# An antibody Fv against an Eikenella HMA domain

The starting design was an antibody Fv, a paired heavy and light variable domain, set against an HMA domain-containing protein from Eikenella. All structures here were computed, and every statement about binding rests on a prediction rather than a measurement. Residues are numbered sequentially along each chain.

Target: MPQMLIQVSGMKNKTDGDRLVLKGETVAGVRMVNANHDDGRVVITHGDGFDLEAFKAALSAEGFTVA

Starting design: VH: QVQLLQGGAGLLKPSETLSLTCAVYGGSVSDFFLSWIRQPPGKGLEWIGEINREGSPDYNPSLESRISISVDTSKNQVFLRVRFVTAADTAVYFCSGQRTSPENATPEYIWGQGTMVTVSS VL: DIVMTQSPLSLPVTPGEPASISCRSSQSITDENDVADLVWYLQKPGQAPHLLIYLVSNRGSGVPGRFSGSGSGTDFTLKISRVEVEDVGVYYCMQNYENVYTFGQGTKLEIK

Backbone model:
């Protein structure tokens, strides 16, 4: 499955990163989310049917901002 | 403490249908991407197929015409069927799953114990 | 299908020494950000495989720090900084770039 790297702000600690991961993995087409709360890097492993705008919307609902 | 426990008996004659089960304990089958993988004696690993969290399978193209993978969420199980087996299907069959831990949001890669399948003439 | 080629296929090592295993794909499995769904497994004798490394370089839970992964494009490497006796087994790389999983042929690590 392909990967996408995005930059995200709003993660202050590991708990925020965990919340981002668990929310992101509810999005259709997402297989796995890997988040680094120290530098804001988020790696999305995804398949067919993945929609980046839907993913951004899910993160925004949790208070995160995608660059 | 999520576990994958495999079921099914592994002695078959040529042309029969192989049927195996993979039961999820300590978690939901719907949280997993679940693969079937086989290993002929003394040889490497071969991917058979995978079922996603929505219950849709993808198959190894070389085996696609003979295999089906399905899920029964009420039993918390995934099934493998391989039709028209030959001696070339003799292998240890594994189910293998990937999910994200709800406790610490890290990827978990979990394997069943394996089921030896022998196809004898 | 993407063919994964491991080298060496047999790796005798003295305990305490480093080891390095190469995995090469028949085509690039990374995007422009050098990220790939590339996994390393160890299969100890008589056991099912277990995870060592996911996404090229991330250690699985409980995996000792002496294991590290790296690589991009077509070339990936697993390194063991100091081999221990419990590291004996067959090492496999696996990719999932086109929704068809393929494994390397395996590298048998043995104590000499």
């Amino acid at each position: 499955m392909p990967q996408m790297l995005i930059q995200v702000s709003g993660m202050k600690n590991k708990t925020d990163g965990d919340r981002l991961v668990l929310k992101g993995e509810t999005v259709a087409g997402v297989r796995m989310v890997n988040a680094n709360h120290d530098d804001g890097r988020v790696v999305i492993t995804h398949g067919d049917g993945f929609d980046l705008e839907a993913f951004k919307a899910a993160l925004s609902a949790e208070g995160f901002t995608v660059a | 403490q999520v576990q994958l426990l495999q079921g099914g008996a592994g002695l078959l004659k040529p042309s029969e249908t192989l049927s195996l089960t993979c039961a999820v304990y300590g978690g939901s089958v719907s949280d997993f991407f679940l693969s079937w993988i086989r290993q002929p004696p003394g040889k490497g690993l071969e991917w058979i197929g995978e079922i996603n969290r929505e219950g849709s399978p993808d198959y190894n193209p070389s085996l696609e015409s003979r295999i089906s993978i399905s899920v029964d969420t009420s039993k918390n199980q995934v099934f493998l069927r391989v039709r028209f087996v030959t001696a070339a299907d003799t292998a240890v069959y594994f189910c293998s799953g990937q999910r994200t831990s709800p406790e610490n949001a890290t990827p978990e890669y979990i394997w069943g114990q394996g089921t030896m399948v022998t196809v004898s003439s | 299908d993407i063919v994964m080629t491991q080298s060496p296929l047999s790796l005798p090592v003295t305990p305490g020494e480093p080891a390095s295993i190469s995995c090469r794909s028949s085509q690039s499995i990374t995007d422009e950000n050098d990220v790939a769904d590339l996994v390393w497994y160890l299969q100890k004798p008589g056991q099912a495989p277990h995870l060592l490394i996911y996404l090229v370089s991330n250690r699985g839970s409980g995996v000792p720090g002496r294991f590290s992964g790296s690589g991009s494009g077509t070339d990936f490497t697993l390194k063991i900084s100091r081999v221990e006796v419990e590291d004996v087994g067959v090492y496999y790389c696996m990719q999932n770039y086109e929704n068809v999983y393929t494994f390397g042929q395996g590298t048998k690590l043995e104590i000499k």

The heavy chain surrounded target Arg31: Glu50 formed a salt bridge with it, Gln98 hydrogen-bonded to it and Phe33 lay against it, while light Tyr101 added a hydrogen bond. Heavy Arg53 bonded to the target backbone at Glu25, Val30 and Arg31. CDR-H3 ran along a target helix, with heavy Thr100 bonded to Glu25 and heavy Ala105 resting on Asp18, Val21 and Leu22. The light chain covered the target's strands and N-terminus.

Each design was made from, and compared with, the best so far, called the baseline.

## Heavy Phe32 to Asn, Arg53 to Lys and Ala105 to Gly

These substitutions weakened the modelled interaction. Lys53 only grazed target Arg31, suggesting that a single amino group could not replace arginine's broad array of hydrogen-bond donors. Gly105 exchanged alanine's helix packing for a backbone bond to target Asp18, and heavy Asn104 lost its bond to target Lys14. Position 32 made no lasting contact either way.

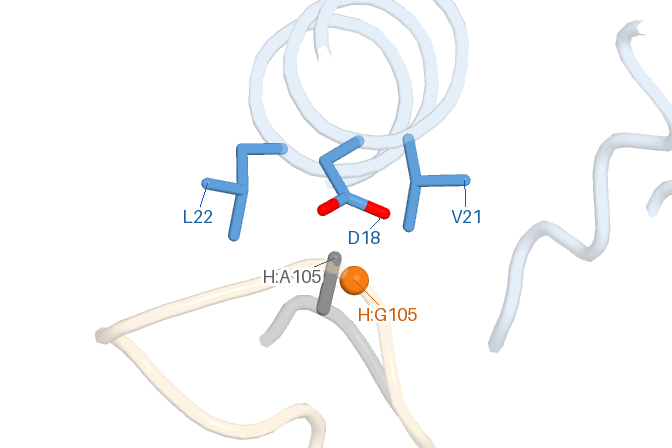
Heavy Ala105 to Gly beside target Asp18, Val21 and Leu22, with the old side chain gray, the new one orange and target residues blue. The close-ups each come from a single predicted structure, whose polar contacts are dashed; only those that persist from model to model count as bonds in the text.

## Light Val35 to Leu and Asn58 to Lys

This pair was predicted to improve binding and became the baseline. Leu35 sat against target Gln3 and Val43, as valine had, and Lys58, like asparagine, only brushed target Asn34. Leucine may cover the strand surface more fully, but the unchanged contacts do not explain the gain.

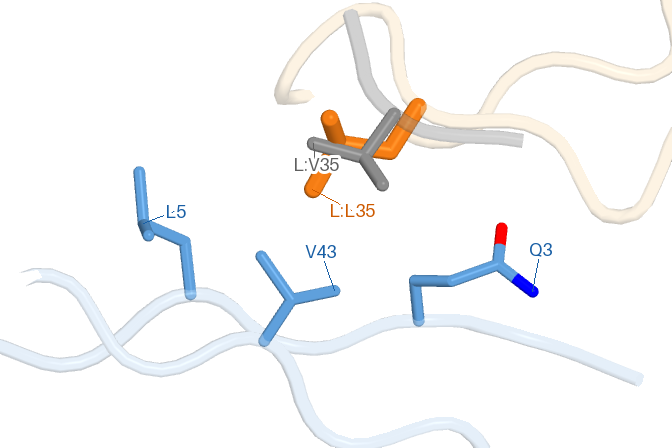
Light Val35 to Leu beside target Gln3, Leu5 and Val43.

## Heavy Phe33 to Tyr and Ala105 to Ser, light Asp37 to Ser

The modelled interaction became much weaker, and the Fv could not be placed reliably. Hydroxyl groups had been added where heavy Phe33 met target Arg31 and heavy Ala105 met the helix, and burying them may have been costly. Light Asp37 had bonded to target Gln3 through its backbone. No single cause could be separated.

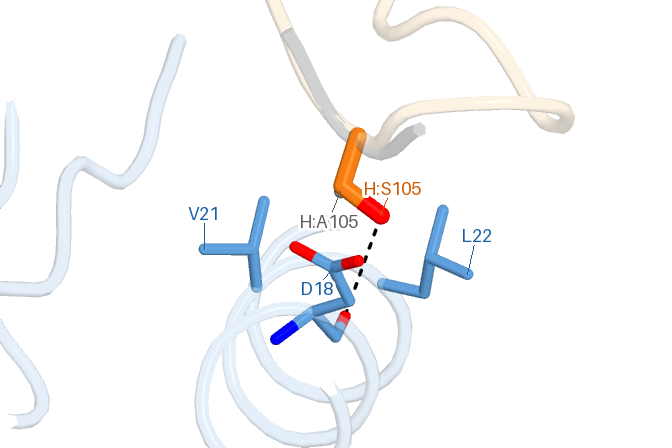
Heavy Ala105 to Ser beside target Asp18, Val21 and Leu22.

## Light Asp31 to His, Ala36 to His and Tyr97 to Ile

Predicted binding fell sharply. Asp31 had rested on target Pro2 and bonded to the Gln3 backbone; His31 instead bonded to the Met1 backbone and lay against Met1 and Gln3. His36 found no stable partner, and Ile97 stayed peripheral. Heavy Arg53 lost its bond to the target Arg31 backbone and heavy Pro107 left target Met32, so the bulkier CDR-L1 may have shifted the whole Fv.

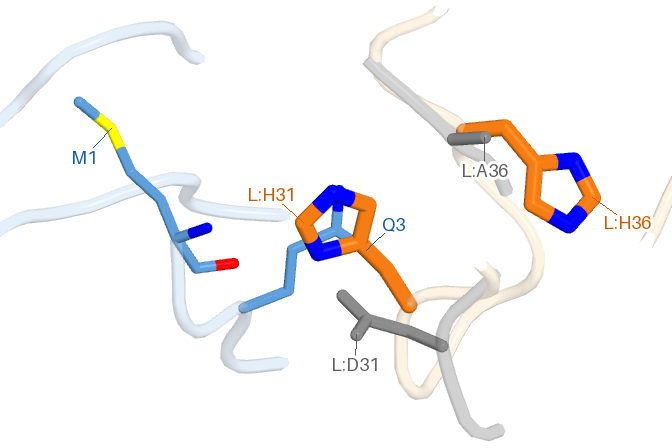
Light Asp31 to His and Ala36 to His near target Met1 and Gln3, with the old binder laid onto the new pose.

## Heavy Asn104 to Gly and Pro107 to Lys, light Ala36 to Thr

The combination was predicted to impair binding. Lys107 kept proline's contact with target Met32 and gained a salt bridge to Glu25, but heavy Thr100 no longer lay against Glu25, nor heavy Ala105 against Asp18. Heavy Arg53 also lost its bond to the target Arg31 backbone. Gly104 and light Thr36 offered little contact. Removing a proline and adding a glycine may have loosened CDR-H3 more than the salt bridge could repay.

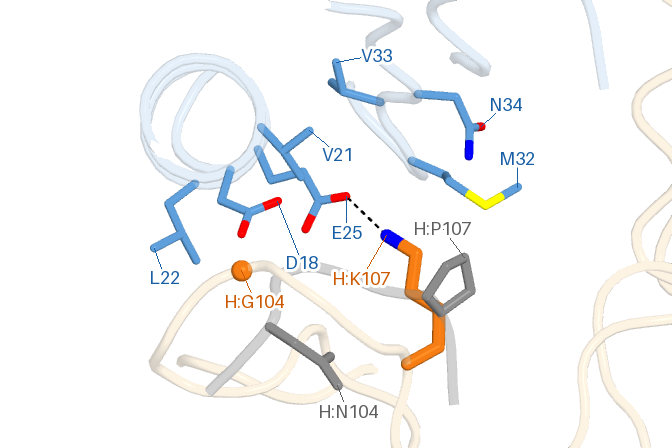
Heavy Pro107 to Lys and Asn104 to Gly near target Val21, Leu22, Glu25 and Met32.

## Light Leu35 to Met and Tyr101 to Leu

Here the modelled interaction weakened. Met35 retained target Val43 but lost Gln3, and Leu101, having no hydroxyl, gave up tyrosine's hydrogen bond to target Arg31. Either loss could have mattered, and a new bond from light Asn96 to the target Met1 backbone did not compensate.

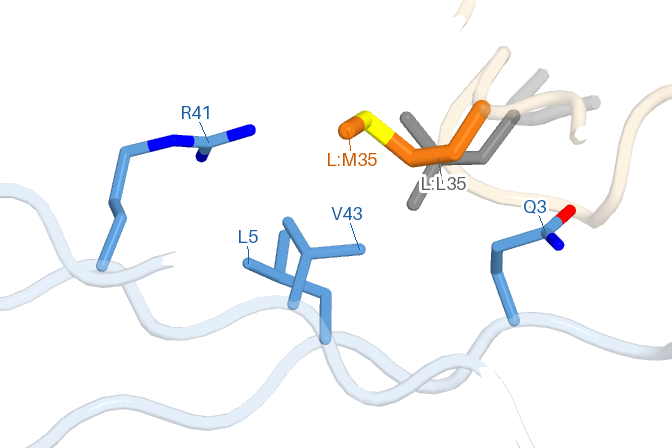
Light Leu35 to Met beside target Gln3, Leu5, Arg41 and Val43.

## Light Leu55 to Phe and Tyr97 to Leu

These changes greatly impaired predicted binding. Phe55 kept leucine's contacts with target Gln3 and Met32 and also reached Asn34, while position 97 remained marginal. However, light Leu35 came away from Gln3, and heavy Arg53 lost its bond to the target Arg31 backbone. The ring may have gained its contact at the expense of the overall fit.

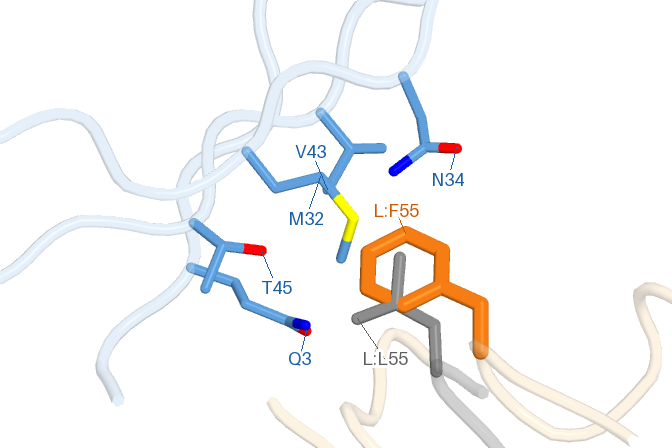
Light Leu55 to Phe among target Gln3, Met32, Asn34, Val43 and Thr45.

## Light Asp31 to Asn, Leu55 to Phe and Tyr97 to His

The result was a weaker modelled interaction. Asn31 lay against target Gln3 and hydrogen-bonded to it, giving up Pro2, and His97 formed a backbone-to-backbone bond with target Met1. Phe55 covered target Met32 and Asn34 but lost Gln3. Phenylalanine was again a suspect, although it had not been tested alone.

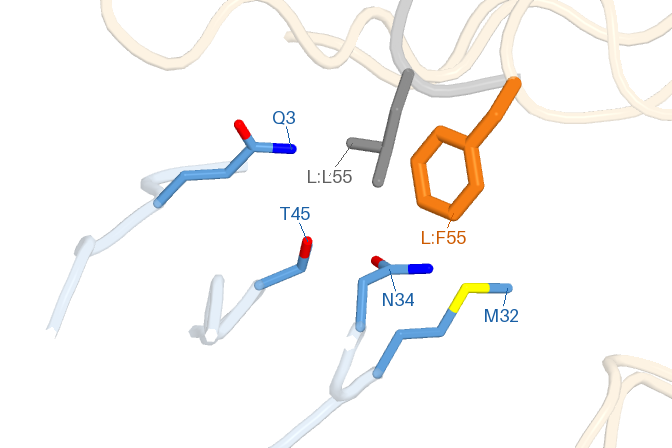
Light Leu55 to Phe beside target Gln3, Met32, Asn34 and Thr45.

## Heavy Arg53 to Asp, light Asp31 to Gln and Tyr101 to Glu

Predicted binding dropped steeply, leaving no dependable model of the complex. Heavy Asp53 put a negative charge where arginine had donated hydrogen bonds to the target backbone, near acidic Glu25, which plausibly caused repulsion. The design also replaced a partner of target Arg31, light Tyr101, and lengthened the light side chain that had bonded to the target Gln3 backbone.

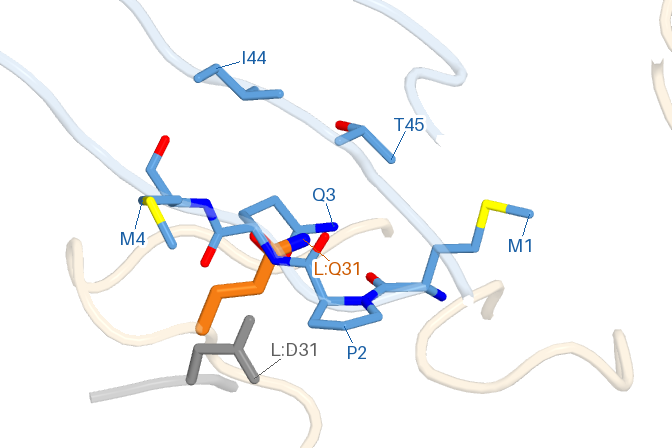
Light Asp31 to Gln near target Met1, Pro2, Gln3 and Met4, with the variant laid onto the earlier design's pose.

## Heavy Ser101 to Ala and light Tyr54 to Val

The modelled interaction was far weaker, with no trustworthy binding position. Heavy Ser101 had only skimmed target Leu22, whereas light Tyr54, a framework residue, had lain against target Met32. Aromatic rings pair well with methionine, so shrinking the tyrosine seems the likelier cause.

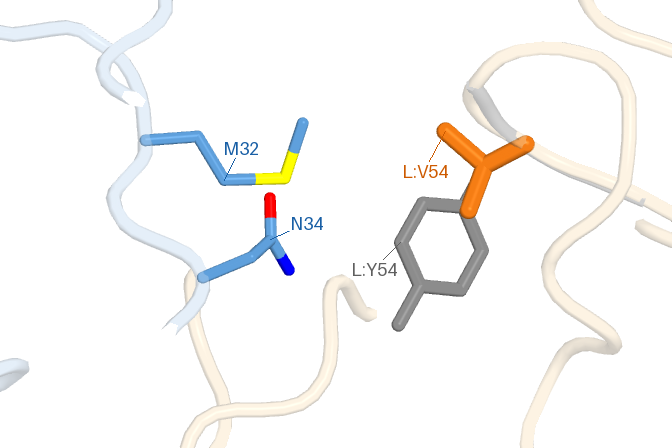
Light Tyr54 to Val near target Met32 and Asn34, with the variant laid onto the earlier design's pose.

## Heavy Arg53 to Tyr

This substitution alone severely impaired predicted binding. The Fv adopted a different pose, with Tyr53 against target Met32 and the bonds to the backbone of Glu25, Val30 and Arg31 gone. Together with the lysine and aspartate designs, this suggests that arginine's guanidinium group fixed the Fv's orientation.

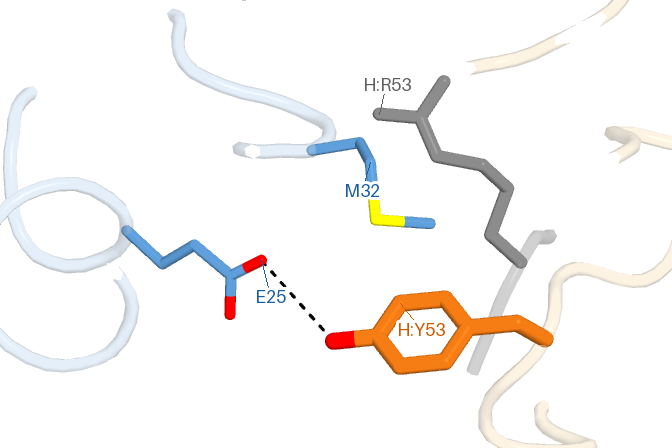
Heavy Arg53 to Tyr near target Glu25 and Met32, with the old binder laid onto the new pose.

## Heavy Gln98 to Asn, light Asp37 to Met and Glu98 to Asp

The modelled interaction lost strength. Heavy Asn98, shorter than glutamine, no longer hydrogen-bonded to target Arg31. Light Met37 traded the backbone bond to target Gln3 for contact with Met32, which heavy Pro107 vacated, and light Asp98 stayed peripheral. Light Lys58 gained a bond to target Asn34, but heavy Arg53 lost one to Arg31 and light Asn96 one to Met1. The polar losses apparently outweighed the gains.

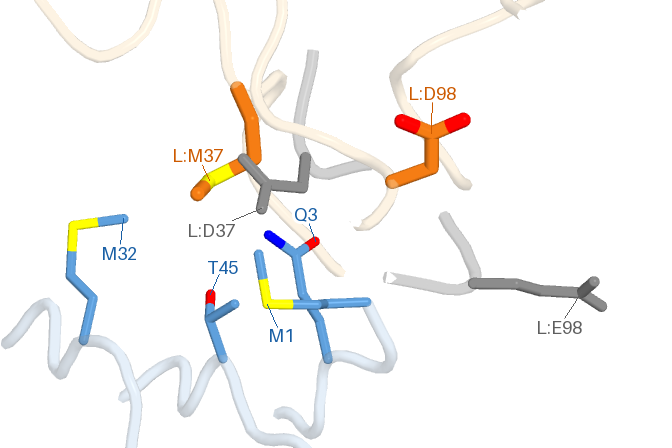
Light Asp37 to Met and Glu98 to Asp near target Met1, Gln3, Met32 and Thr45.

## Heavy Thr100 to Pro and Ser101 to Glu

Binding was predicted to be much poorer, and no reliable complex emerged. Proline removed the hydroxyl of Thr100, the hydrogen-bonding partner of target Glu25, and constrained the loop. Glu101 replaced a serine near target Leu22, bringing negative charge toward a helix already carrying Asp18 and Glu25. Either could have unseated CDR-H3.

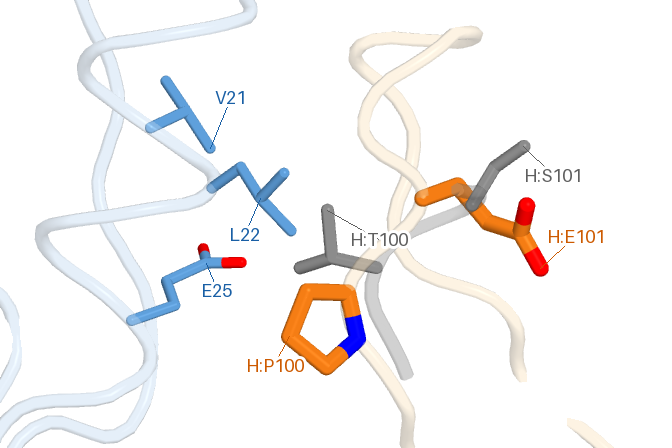
Heavy Thr100 to Pro and Ser101 to Glu beside target Val21, Leu22 and Glu25.

## Light Asp37 to Gln and Leu55 to Tyr

Predicted binding declined. Tyr55 covered target Met32 and Asn34 and hydrogen-bonded to Asn34 and Thr45, but left Gln3. Gln37 lay against Gln3 and bonded to the target Met1 backbone. Light Leu35 exchanged its packing against Gln3 for a backbone bond and contact with Asn34, while heavy Arg53 again lost its bond to target Arg31. As with phenylalanine, a ring at light 55 may have disturbed the surrounding fit.

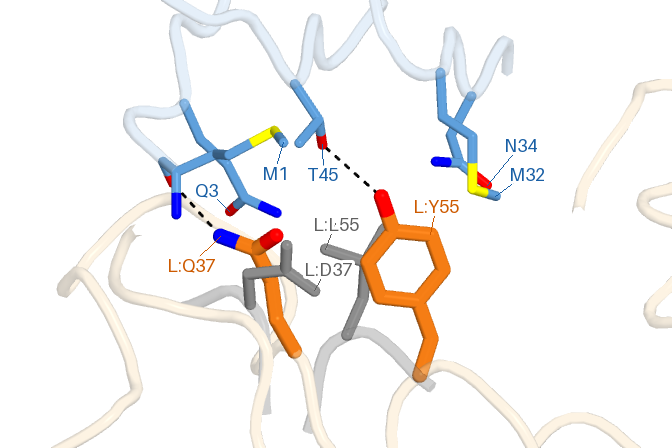
Light Leu55 to Tyr and Asp37 to Gln among target Met1, Gln3, Met32, Asn34 and Thr45.

## Light Asp31 to Asn

On its own, this substitution strengthened the modelled interaction, and it was carried forward. Asn31 kept the bond to the target Gln3 backbone, although contact with Pro2 lapsed. A neutral amide can both donate and accept hydrogen bonds and costs less to bury than a carboxylate, which may explain the gain. The earlier decline with Asn31 therefore probably came from its companions, light Phe55 and His97.

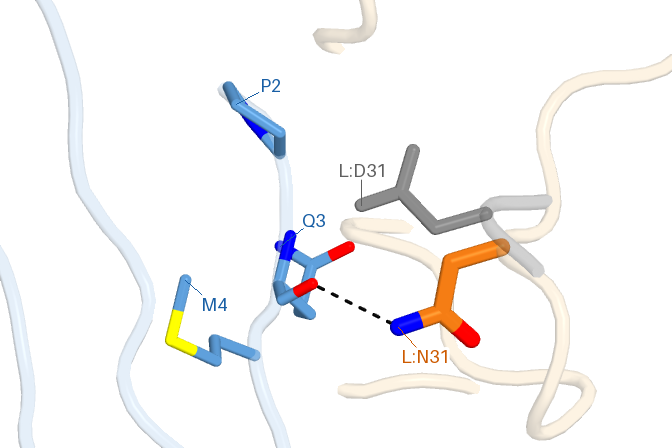
Light Asp31 to Asn beside target Pro2, Gln3 and Met4.

## Heavy Ala105 to Gly and Tyr109 to Phe, light Asn96 to Gly

The design was predicted to improve binding and replaced the baseline. Heavy Gly105 retained only faint contact with target Val21 and Leu22, and heavy Phe109 lost tyrosine's slight touch on Met32. Light Gly96 preserved the backbone bond to target Met1, while light Tyr97 lost its own. The gains lay elsewhere: heavy Arg53 formed a salt bridge with target Glu25, and heavy Phe33 and light Asp37 engaged Met1. Smaller side chains may have let the Fv settle differently, but none was tested alone, and Gly105 had also appeared in a weaker design.

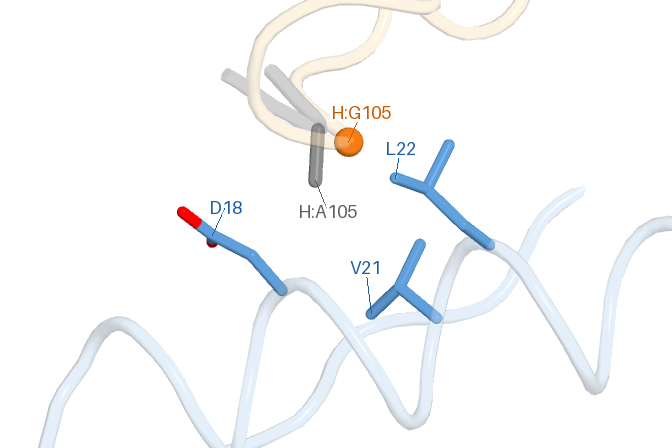
Heavy Ala105 to Gly beside target Asp18, Val21 and Leu22.

## What the predictions favor

The last baseline was the best design, with a confidently modelled interface and much stronger predicted binding than the start. It carried heavy Gly105 and Phe109, and light Asn31, Leu35, Lys58 and Gly96.

Final design: VH: QVQLLQGGAGLLKPSETLSLTCAVYGGSVSDFFLSWIRQPPGKGLEWIGEINREGSPDYNPSLESRISISVDTSKNQVFLRVRFVTAADTAVYFCSGQRTSPENGTPEFIWGQGTMVTVSS VL: DIVMTQSPLSLPVTPGEPASISCRSSQSITNENDLADLVWYLQKPGQAPHLLIYLVSKRGSGVPGRFSGSGSGTDFTLKISRVEVEDVGVYYCMQGYENVYTFGQGTKLEIK

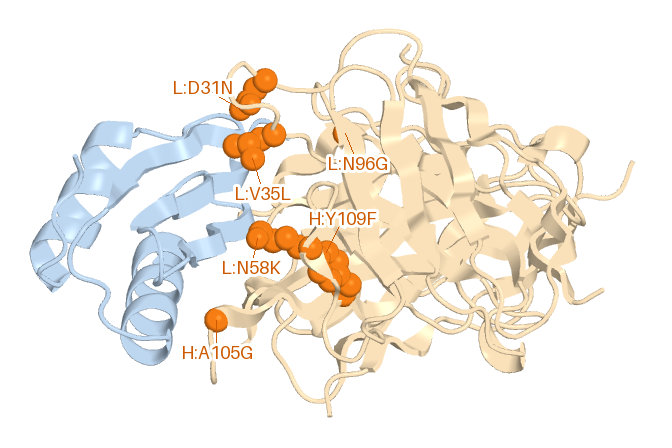
The final complex, with the target pale blue, the binder pale orange and side chains that differ from the start as orange spheres.

The predictions favor enclosing target Arg31 with an acid at heavy 50, an aromatic ring at heavy 33, and hydrogen-bonding partners of sufficient reach, heavy Gln98 and light Tyr101. Beside it, target Glu25 and the Val30 backbone suit arginine at heavy 53, the most clearly demonstrated requirement, with heavy Thr100 also bonding to Glu25.

On the strands, the models favor compact hydrophobic packing: light Leu35 over target Gln3 and Val43, and light Leu55, light Tyr54 and heavy Pro107 around target Met32. The target's N-terminal backbone suits a small neutral amide at light 31 and hydrogen bonds from light Asp37 and Gly96.

Replacing heavy Arg53 is best avoided. On the less certain evidence of combined substitutions, so are rings at light 55, histidines in CDR-L1, a small residue at light 54, and adding or removing proline in CDR-H3. New contacts did not improve predicted binding when they came at the cost of the established fit.